# Side-chain changes in a nanobody designed against a UDP-N-acetylglucosamine O-acyltransferase

Target, an alphaproteobacterial acyl-[acyl-carrier-protein]--UDP-N-acetylglucosamine O-acyltransferase: MNNIHPTAIIEDGAQLGDNVTVGPYSYVGPQVVLNDGVTLISHVWVGGDTTVGENTEISPFAVIGGKNQDLKDKEKKGKLIIGKNNSIREHATMQPGSPDGGNVTRVGDNGLFMIGTHIAHDCQVGNNVIMSNNATLAGHVKVGDRAIIGGLSAVHQFTRIGAHAMVGGMCGIARDVIPYSLISFNVLEGVNIVGLKRRGFSLETINTLRLAVGEIFNGDGTLSDRVAKVAETYRDCEPVQEIVTFMQTDYKRGFMHPKTAE

Starting nanobody (VHH) binder: QVQLQESGGGLVQPGGSLRLSCSASGSFSNIPEMGWYRQALGKQRELVANIEFGPNTIYIDSVKGRFTISRDNAKNMVYLQMNSLKPEDTAVYFCNALVIDDFDLFFYEDYWGQGTQVTVSS

The target site combined a loop surface, including Asn110, Ile130, Asn133, Arg146, Met166 and Gly169, with a helical patch bearing Val194, Arg198 and Arg199. Initially, the binder's Glu33, Glu52 and Asp110 paired with these arginines, while its CDR3 lay against nonpolar side chains.

All structures were computed, and every binding outcome is a prediction from a modeled interface, not a measurement. Numbering is sequential along each chain, without an antibody scheme. Changes always refer to the binder, and each candidate derived from the running best.

## N30S, G54D, P55G, I58V

Ile58 rested on target Arg199, Asn30 and Pro55 grazed the surface, and Gly54 had no stable partner. The predicted effect on binding, judged against the starting design, was a large reduction. No reliable pose emerged, so contacts could not identify a cause. The candidate was discarded.

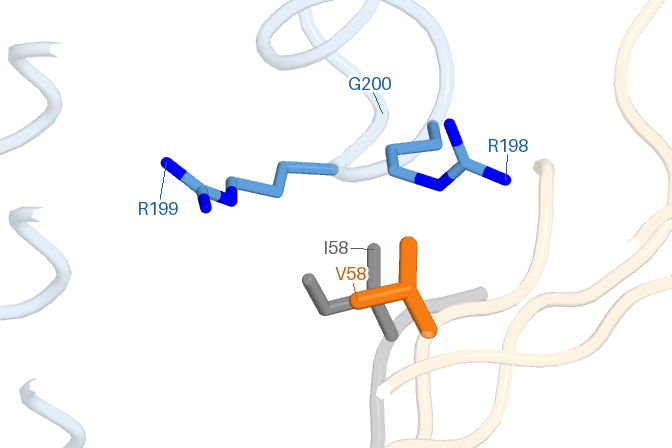
I58V near target Arg198 and Arg199, with the old side chain gray, the new one orange and target residues blue. In every panel, a dashed line is a polar contact in that particular model; the discussion ignores those that don't recur across predictions.

## P55G, I58V, L98G, D102A

Pro55 brushed target Asn85 and Asn110, Ile58 lay against Arg199 and Leu98 against Arg198; Asp102 lacked a consistent contact. This binder was predicted to bind much like the running best, which was retained. In a shifted pose, Ala102 reached target Asn133 and binder Ser29 hydrogen-bonded to target Arg89, perhaps offsetting lost salt bridges to Arg198 and Arg199.

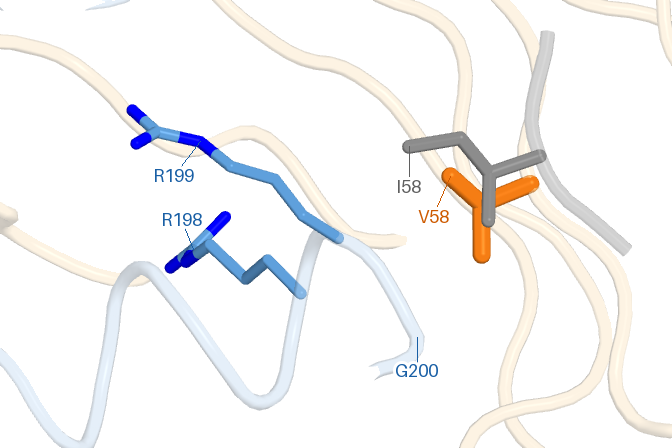
I58V beside target Arg198, Arg199 and Gly200.

## P32I, E33D, I58V, D110E

Pro32 touched target Leu112 and Ile130, Glu33 paired with Arg198 and Arg199, Ile58 met Arg199, and Asp110 paired with Arg198. Together, the changes were expected to raise affinity, and were carried forward.

Ile32 and Val58 retained target Ile130 and Arg199, respectively, and both acids still paired with Arg198. The longer Glu110 also reached target Val194, as did binder Tyr108. This added packing may have helped, although no change was isolated.

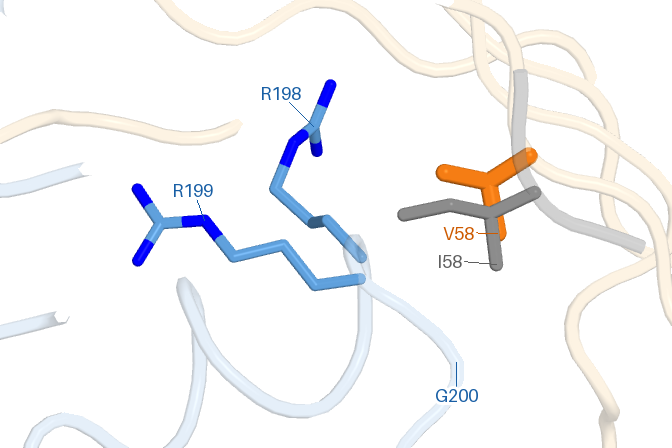
I58V with target Arg198 through Gly200.

## P55D, Y108E

Pro55 now lay against target Asn85 and Asn110, while Tyr108 covered Ile148, Met166 and Val194 and hydrogen-bonded to Asn192. This variant's predicted binding was on par with that of the running best, and it was not adopted. Asp55 found no lasting partner. Glu108 kept target Ile148 and Met166 and added a salt bridge to Arg198, possibly compensating for the lost contacts.

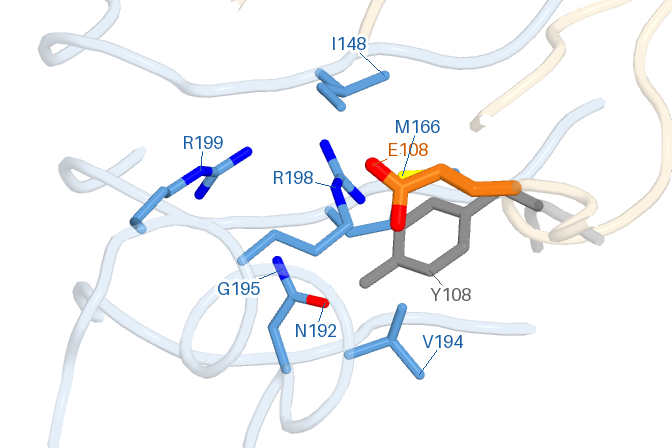
Y108E among target Ile148, Met166, Asn192, Val194 and Arg198.

## L98F, F106L

Leu98 leaned on target Arg198, and Phe106 skimmed Gly169 and Phe185. All told, the variant was predicted to bind no differently, and the running best stood. Phe98 extended to target Met166 and Val194, but Leu106 disengaged and binder Phe53 left target Ser87. Gains and losses may have balanced.

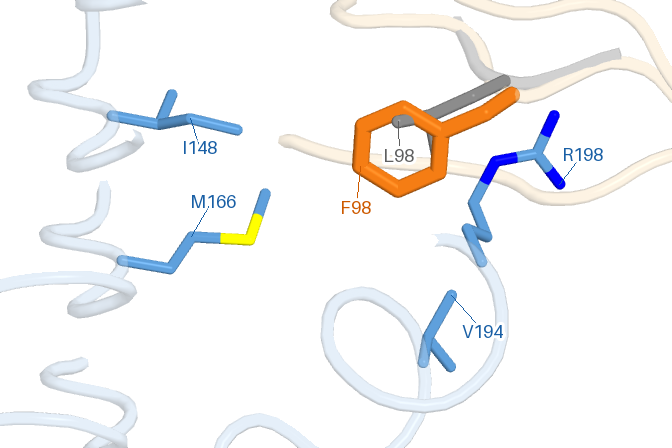
L98F near target Met166, Val194 and Arg198.

## N56S, L98G, F107P

Asn56 lightly touched target Asn128 and Arg146, Leu98 contacted Arg198, and Phe107 sat on Leu182. The computed effect on binding was an improvement, making this the running best.

Ser56 hydrogen-bonded to target Asn110 and Asn128, and Pro107 settled against Met166 and Gly168. Gly98 scarcely met target Arg198, which binder Tyr108 now packed against and hydrogen-bonded to. Proline's compact ring plausibly suited a surface where glycine exposes the backbone.

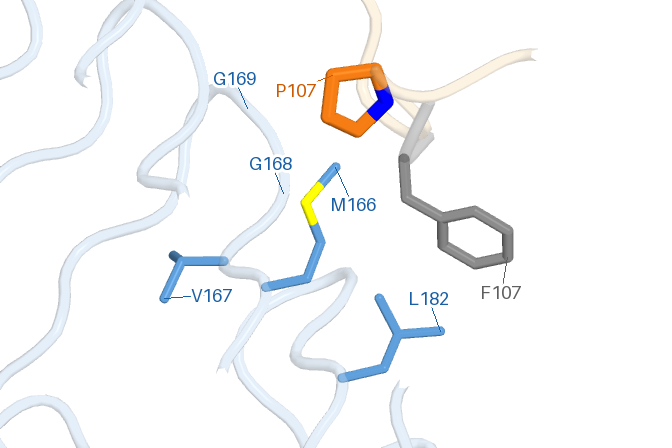
F107P near target Met166, Gly168 and Leu182.

## S56R, G98N, F103G, Y108F

Ser56 and Tyr108 held the hydrogen bonds just described, Gly98 grazed target Arg198, and Phe103 brushed Asn133 and Met170. This binder was predicted to bind far more loosely and was set aside.

Arg56 lost the serine's bonds and pressed against target Arg146, suggesting charge repulsion. Asn98 contacted target Arg198, but Phe108, lacking a hydroxyl, parted from it and from Val194. These effects could not be separated.

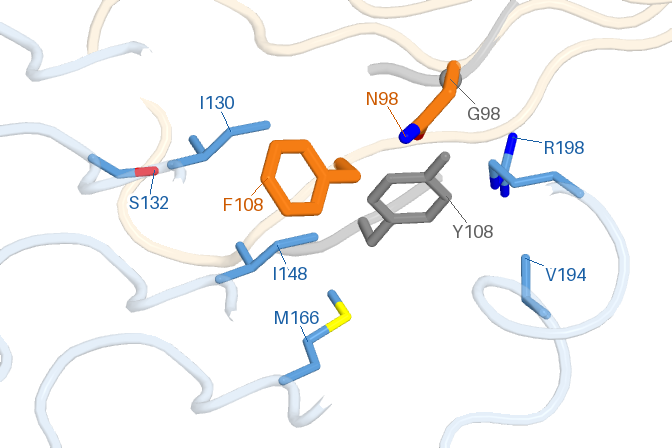
Y108F and G98N near target Ile148, Met166, Val194 and Arg198.

## G54N, D101R

Gly54 and Asp101 made only glancing contact with target Asn110 and Ser132, respectively. The pair of changes was expected to raise affinity and was kept.

Asn54 packed against target Asn110 and hydrogen-bonded to its backbone. Arg101 bonded to target Ser132 through its own main chain, so its charge was not evidently responsible. These bonds, with added packing around target Arg198, apparently outweighed the loss of that arginine's bonds to binder Asn96 and Glu110.

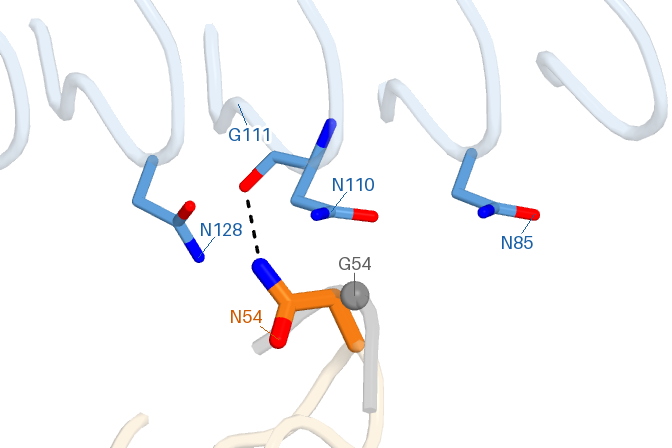
G54N beside target Asn85, Asn110 and Asn128.

## E52K, F53L, F106Y

Glu52 paired with target Arg146 and hydrogen-bonded to Asn128, Phe53 lay on Leu112, and Phe106 on Phe185. This variant's modeled binding was weaker than that of the running best, and it was dropped.

Lys52 forfeited both interactions and brought positive charge near target Arg199, a likely penalty. Leu53 lost its footing, and a new hydrogen bond from Tyr106 to target Ser184 seemingly could not compensate.

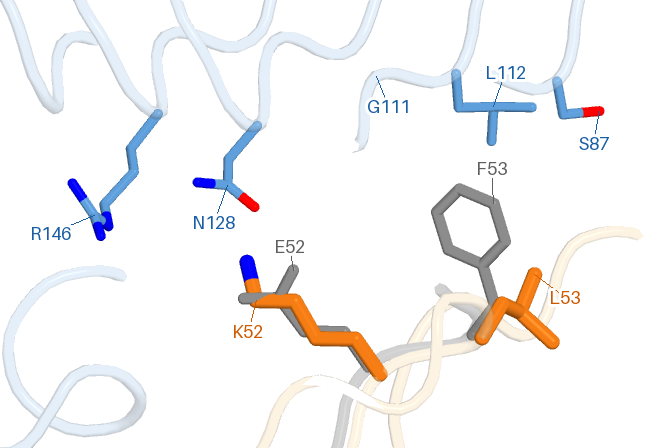
E52K and F53L near target Leu112, Asn128 and Arg146.

## F103I

Phe103 rested against target Asn133 and Leu152. The variant was predicted to bind more strongly and became the running best. Ile103 had the same partners, while binder Ser56 lost its bond to target Asn128. The gain belonged to this single change, but the contacts did not explain it; a smaller, branched side chain may simply have fitted better.

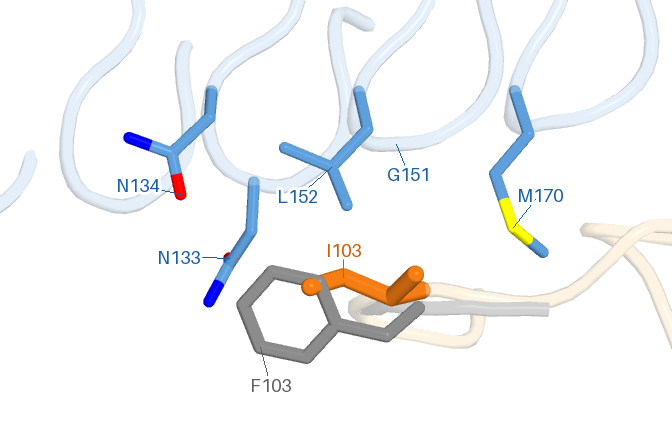
F103I beside target Asn133 and Leu152.

## D102P, D104G, L105I, Y108L

Asp102 formed a backbone-to-backbone hydrogen bond with target Asn133, as did Asp104 and Leu105 with Gly169. Leu105 also touched target Met170 and Phe185, and Tyr108 engaged Met166, Val194 and Arg198. The predicted effect on binding was an improvement, and all four changes were retained.

The backbone bonds survived. Pro102 added packing on target Met114, Ile105 kept Phe185, and Leu108 kept only Met166. Binder Pro107 reached target Ile148, while binder Asn96 and Glu110 regained target Arg198. Proline and glycine may have favored the loop's bound shape.

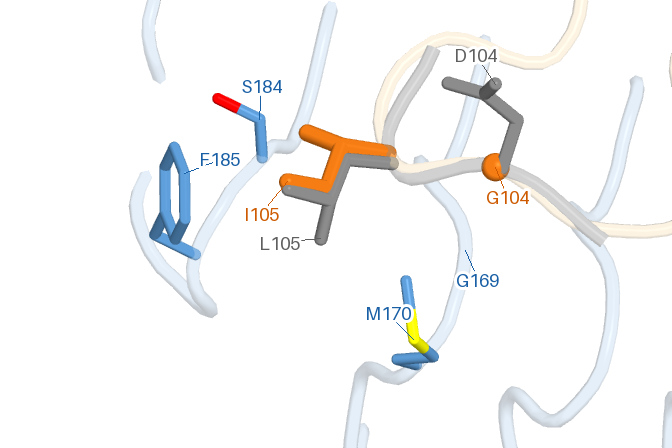
L105I and D104G near target Gly169, Met170 and Phe185.

## N54S, V99S, P102D, I105L

Asn54, Pro102 and Ile105 hydrogen-bonded to the target backbone at Asn110, Asn133 and Gly169, respectively; Val99 had no regular partner. This binder was predicted to bind more loosely and was not kept.

All three positions lost those bonds, and Asp102 disengaged. The backbone of binder Ile103 and Gly104 bonded to target Gly151, suggesting a less favorable loop arrangement. Asp102 and Leu105 had supported the original bonds earlier, so their effect probably depended on neighboring residues.

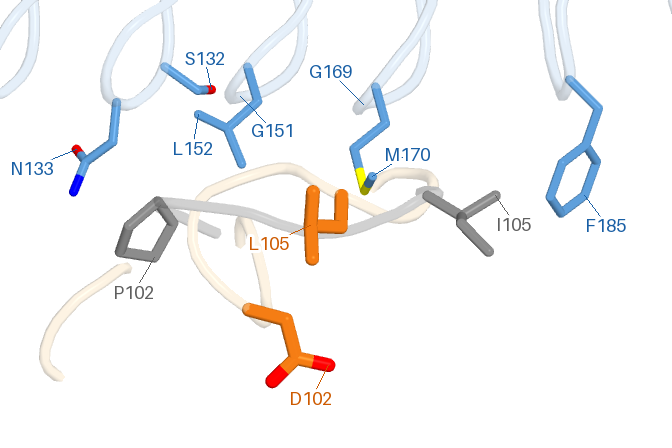
I105L and P102D near target Asn133, Gly151, Gly169 and Phe185.

## I32D, E52M, A97H, G98A

Ile32 packed against target Ile130 and Glu52 paired with Arg146, while Ala97 and Gly98 grazed Arg198. The changes were expected to lower affinity sharply and were rejected. The binder took a different pose, with Asp32 pairing with target Arg198. Removing both a hydrophobic contact and the Arg146 salt bridge may have undermined the original orientation.

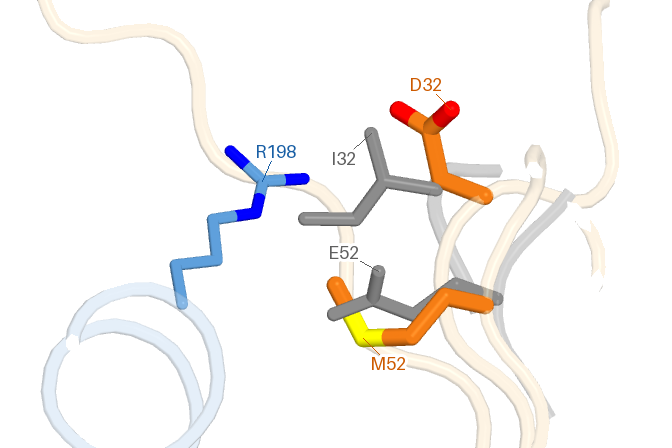
I32D and E52M with target Arg198, the old binder overlaid on the new pose.

## D33Y, G98N, P102L, P107A

Asp33 paired with target Arg198, which Gly98 skimmed. Pro102 engaged target Met114 and Asn133, and Pro107 covered Ile148, Gly150, Met166 and Gly168. This variant's predicted binding was much weaker than that of the running best, which remained in place.

Tyr33 and Asn98 hydrogen-bonded to target Arg199 and Arg198, respectively, but the salt bridges from binder positions 33 and 110 disappeared. Leu102 lost its backbone bond, and Ala107 retained only target Met166. Poorer charge pairing and loop packing probably both contributed.

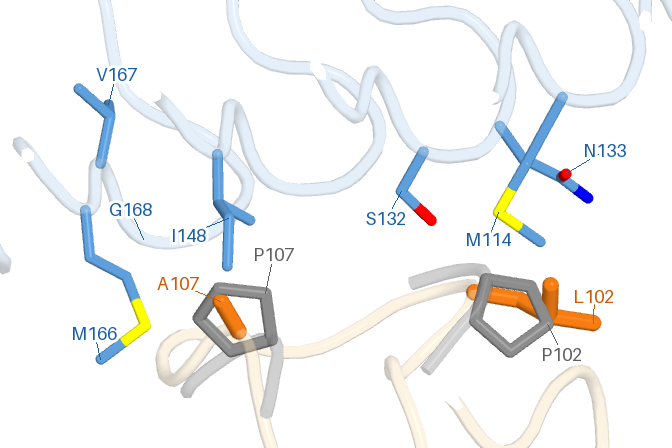
P107A and P102L near target Met114, Asn133, Ile148 and Met166.

## D33G, S56R, N96D, F106P

Asp33 and Asn96 held target Arg198 by a salt bridge and a hydrogen bond, respectively; Ser56 brushed Arg146, and Phe106 brushed Ser184. All told, the variant was predicted to bind more weakly and was discarded.

Asp96 took over the salt bridge, but Arg56 again crowded target Arg146. Binder Ile105 also lost its backbone bond to target Gly169, perhaps because the adjacent Pro106 constrained the loop.

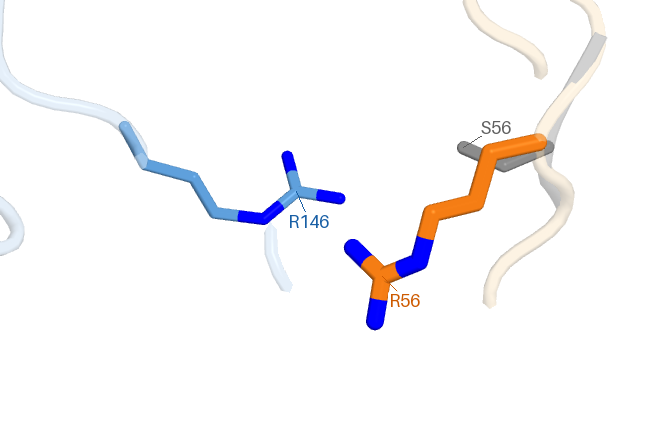
S56R beside target Arg146.

## Final design

The best design overall was the candidate that introduced D102P, D104G, L105I and Y108L: QVQLQESGGGLVQPGGSLRLSCSASGSFSNIIDMGWYRQALGKQRELVANIEFNPSTVYIDSVKGRFTISRDNAKNMVYLQMNSLKPEDTAVYFCNAGVIRPIGIFPLEEYWGQGTQVTVSS

It also carried P32I, E33D, G54N, N56S, I58V, L98G, D101R, F103I, F107P and D110E. Its interface was modeled with confidence, and its predicted binding was far stronger than the starting design's.

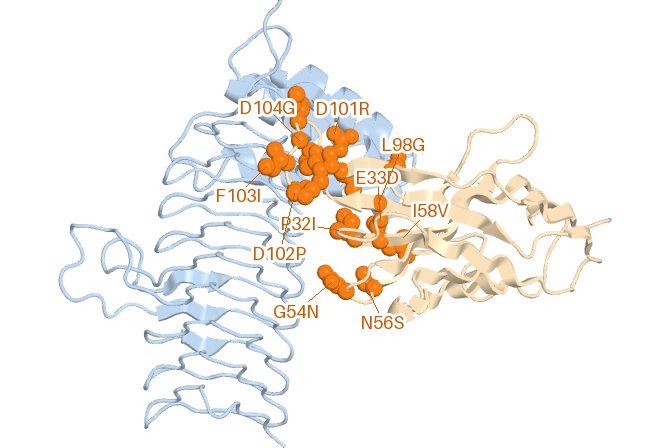
The final complex, with the target pale blue, the binder pale orange and side chains differing from the start as orange spheres.

## What the predictions favored

The predictions favored acidic binder residues facing the target's arginines: Asp33 and Glu110 for Arg198, and Glu52 for Arg146. Neutral amides supplied hydrogen bonds, from binder Asn50 and Asn96 to target Arg198 and from binder Asn54 to the backbone of target Asn110.

In CDR3, they favored main-chain bonds from binder positions 101, 102, 104 and 105 to target Ser132, Asn133 and Gly169, with prolines at 102 and 107 packing closely. Aliphatic side chains suited the nonpolar surface: binder Ile32 and Ile100 on target Ile130, Ile103 on Leu152, Ile105 on Phe185, and Leu108 on Met166.

The features to avoid, inferred from combined changes, were positive charge at binder positions 52 or 56, removal of the acids at 33 or 52, and replacement of the CDR3 prolines. New salt bridges or hydrogen bonds did not ensure better predicted binding when established contacts were lost.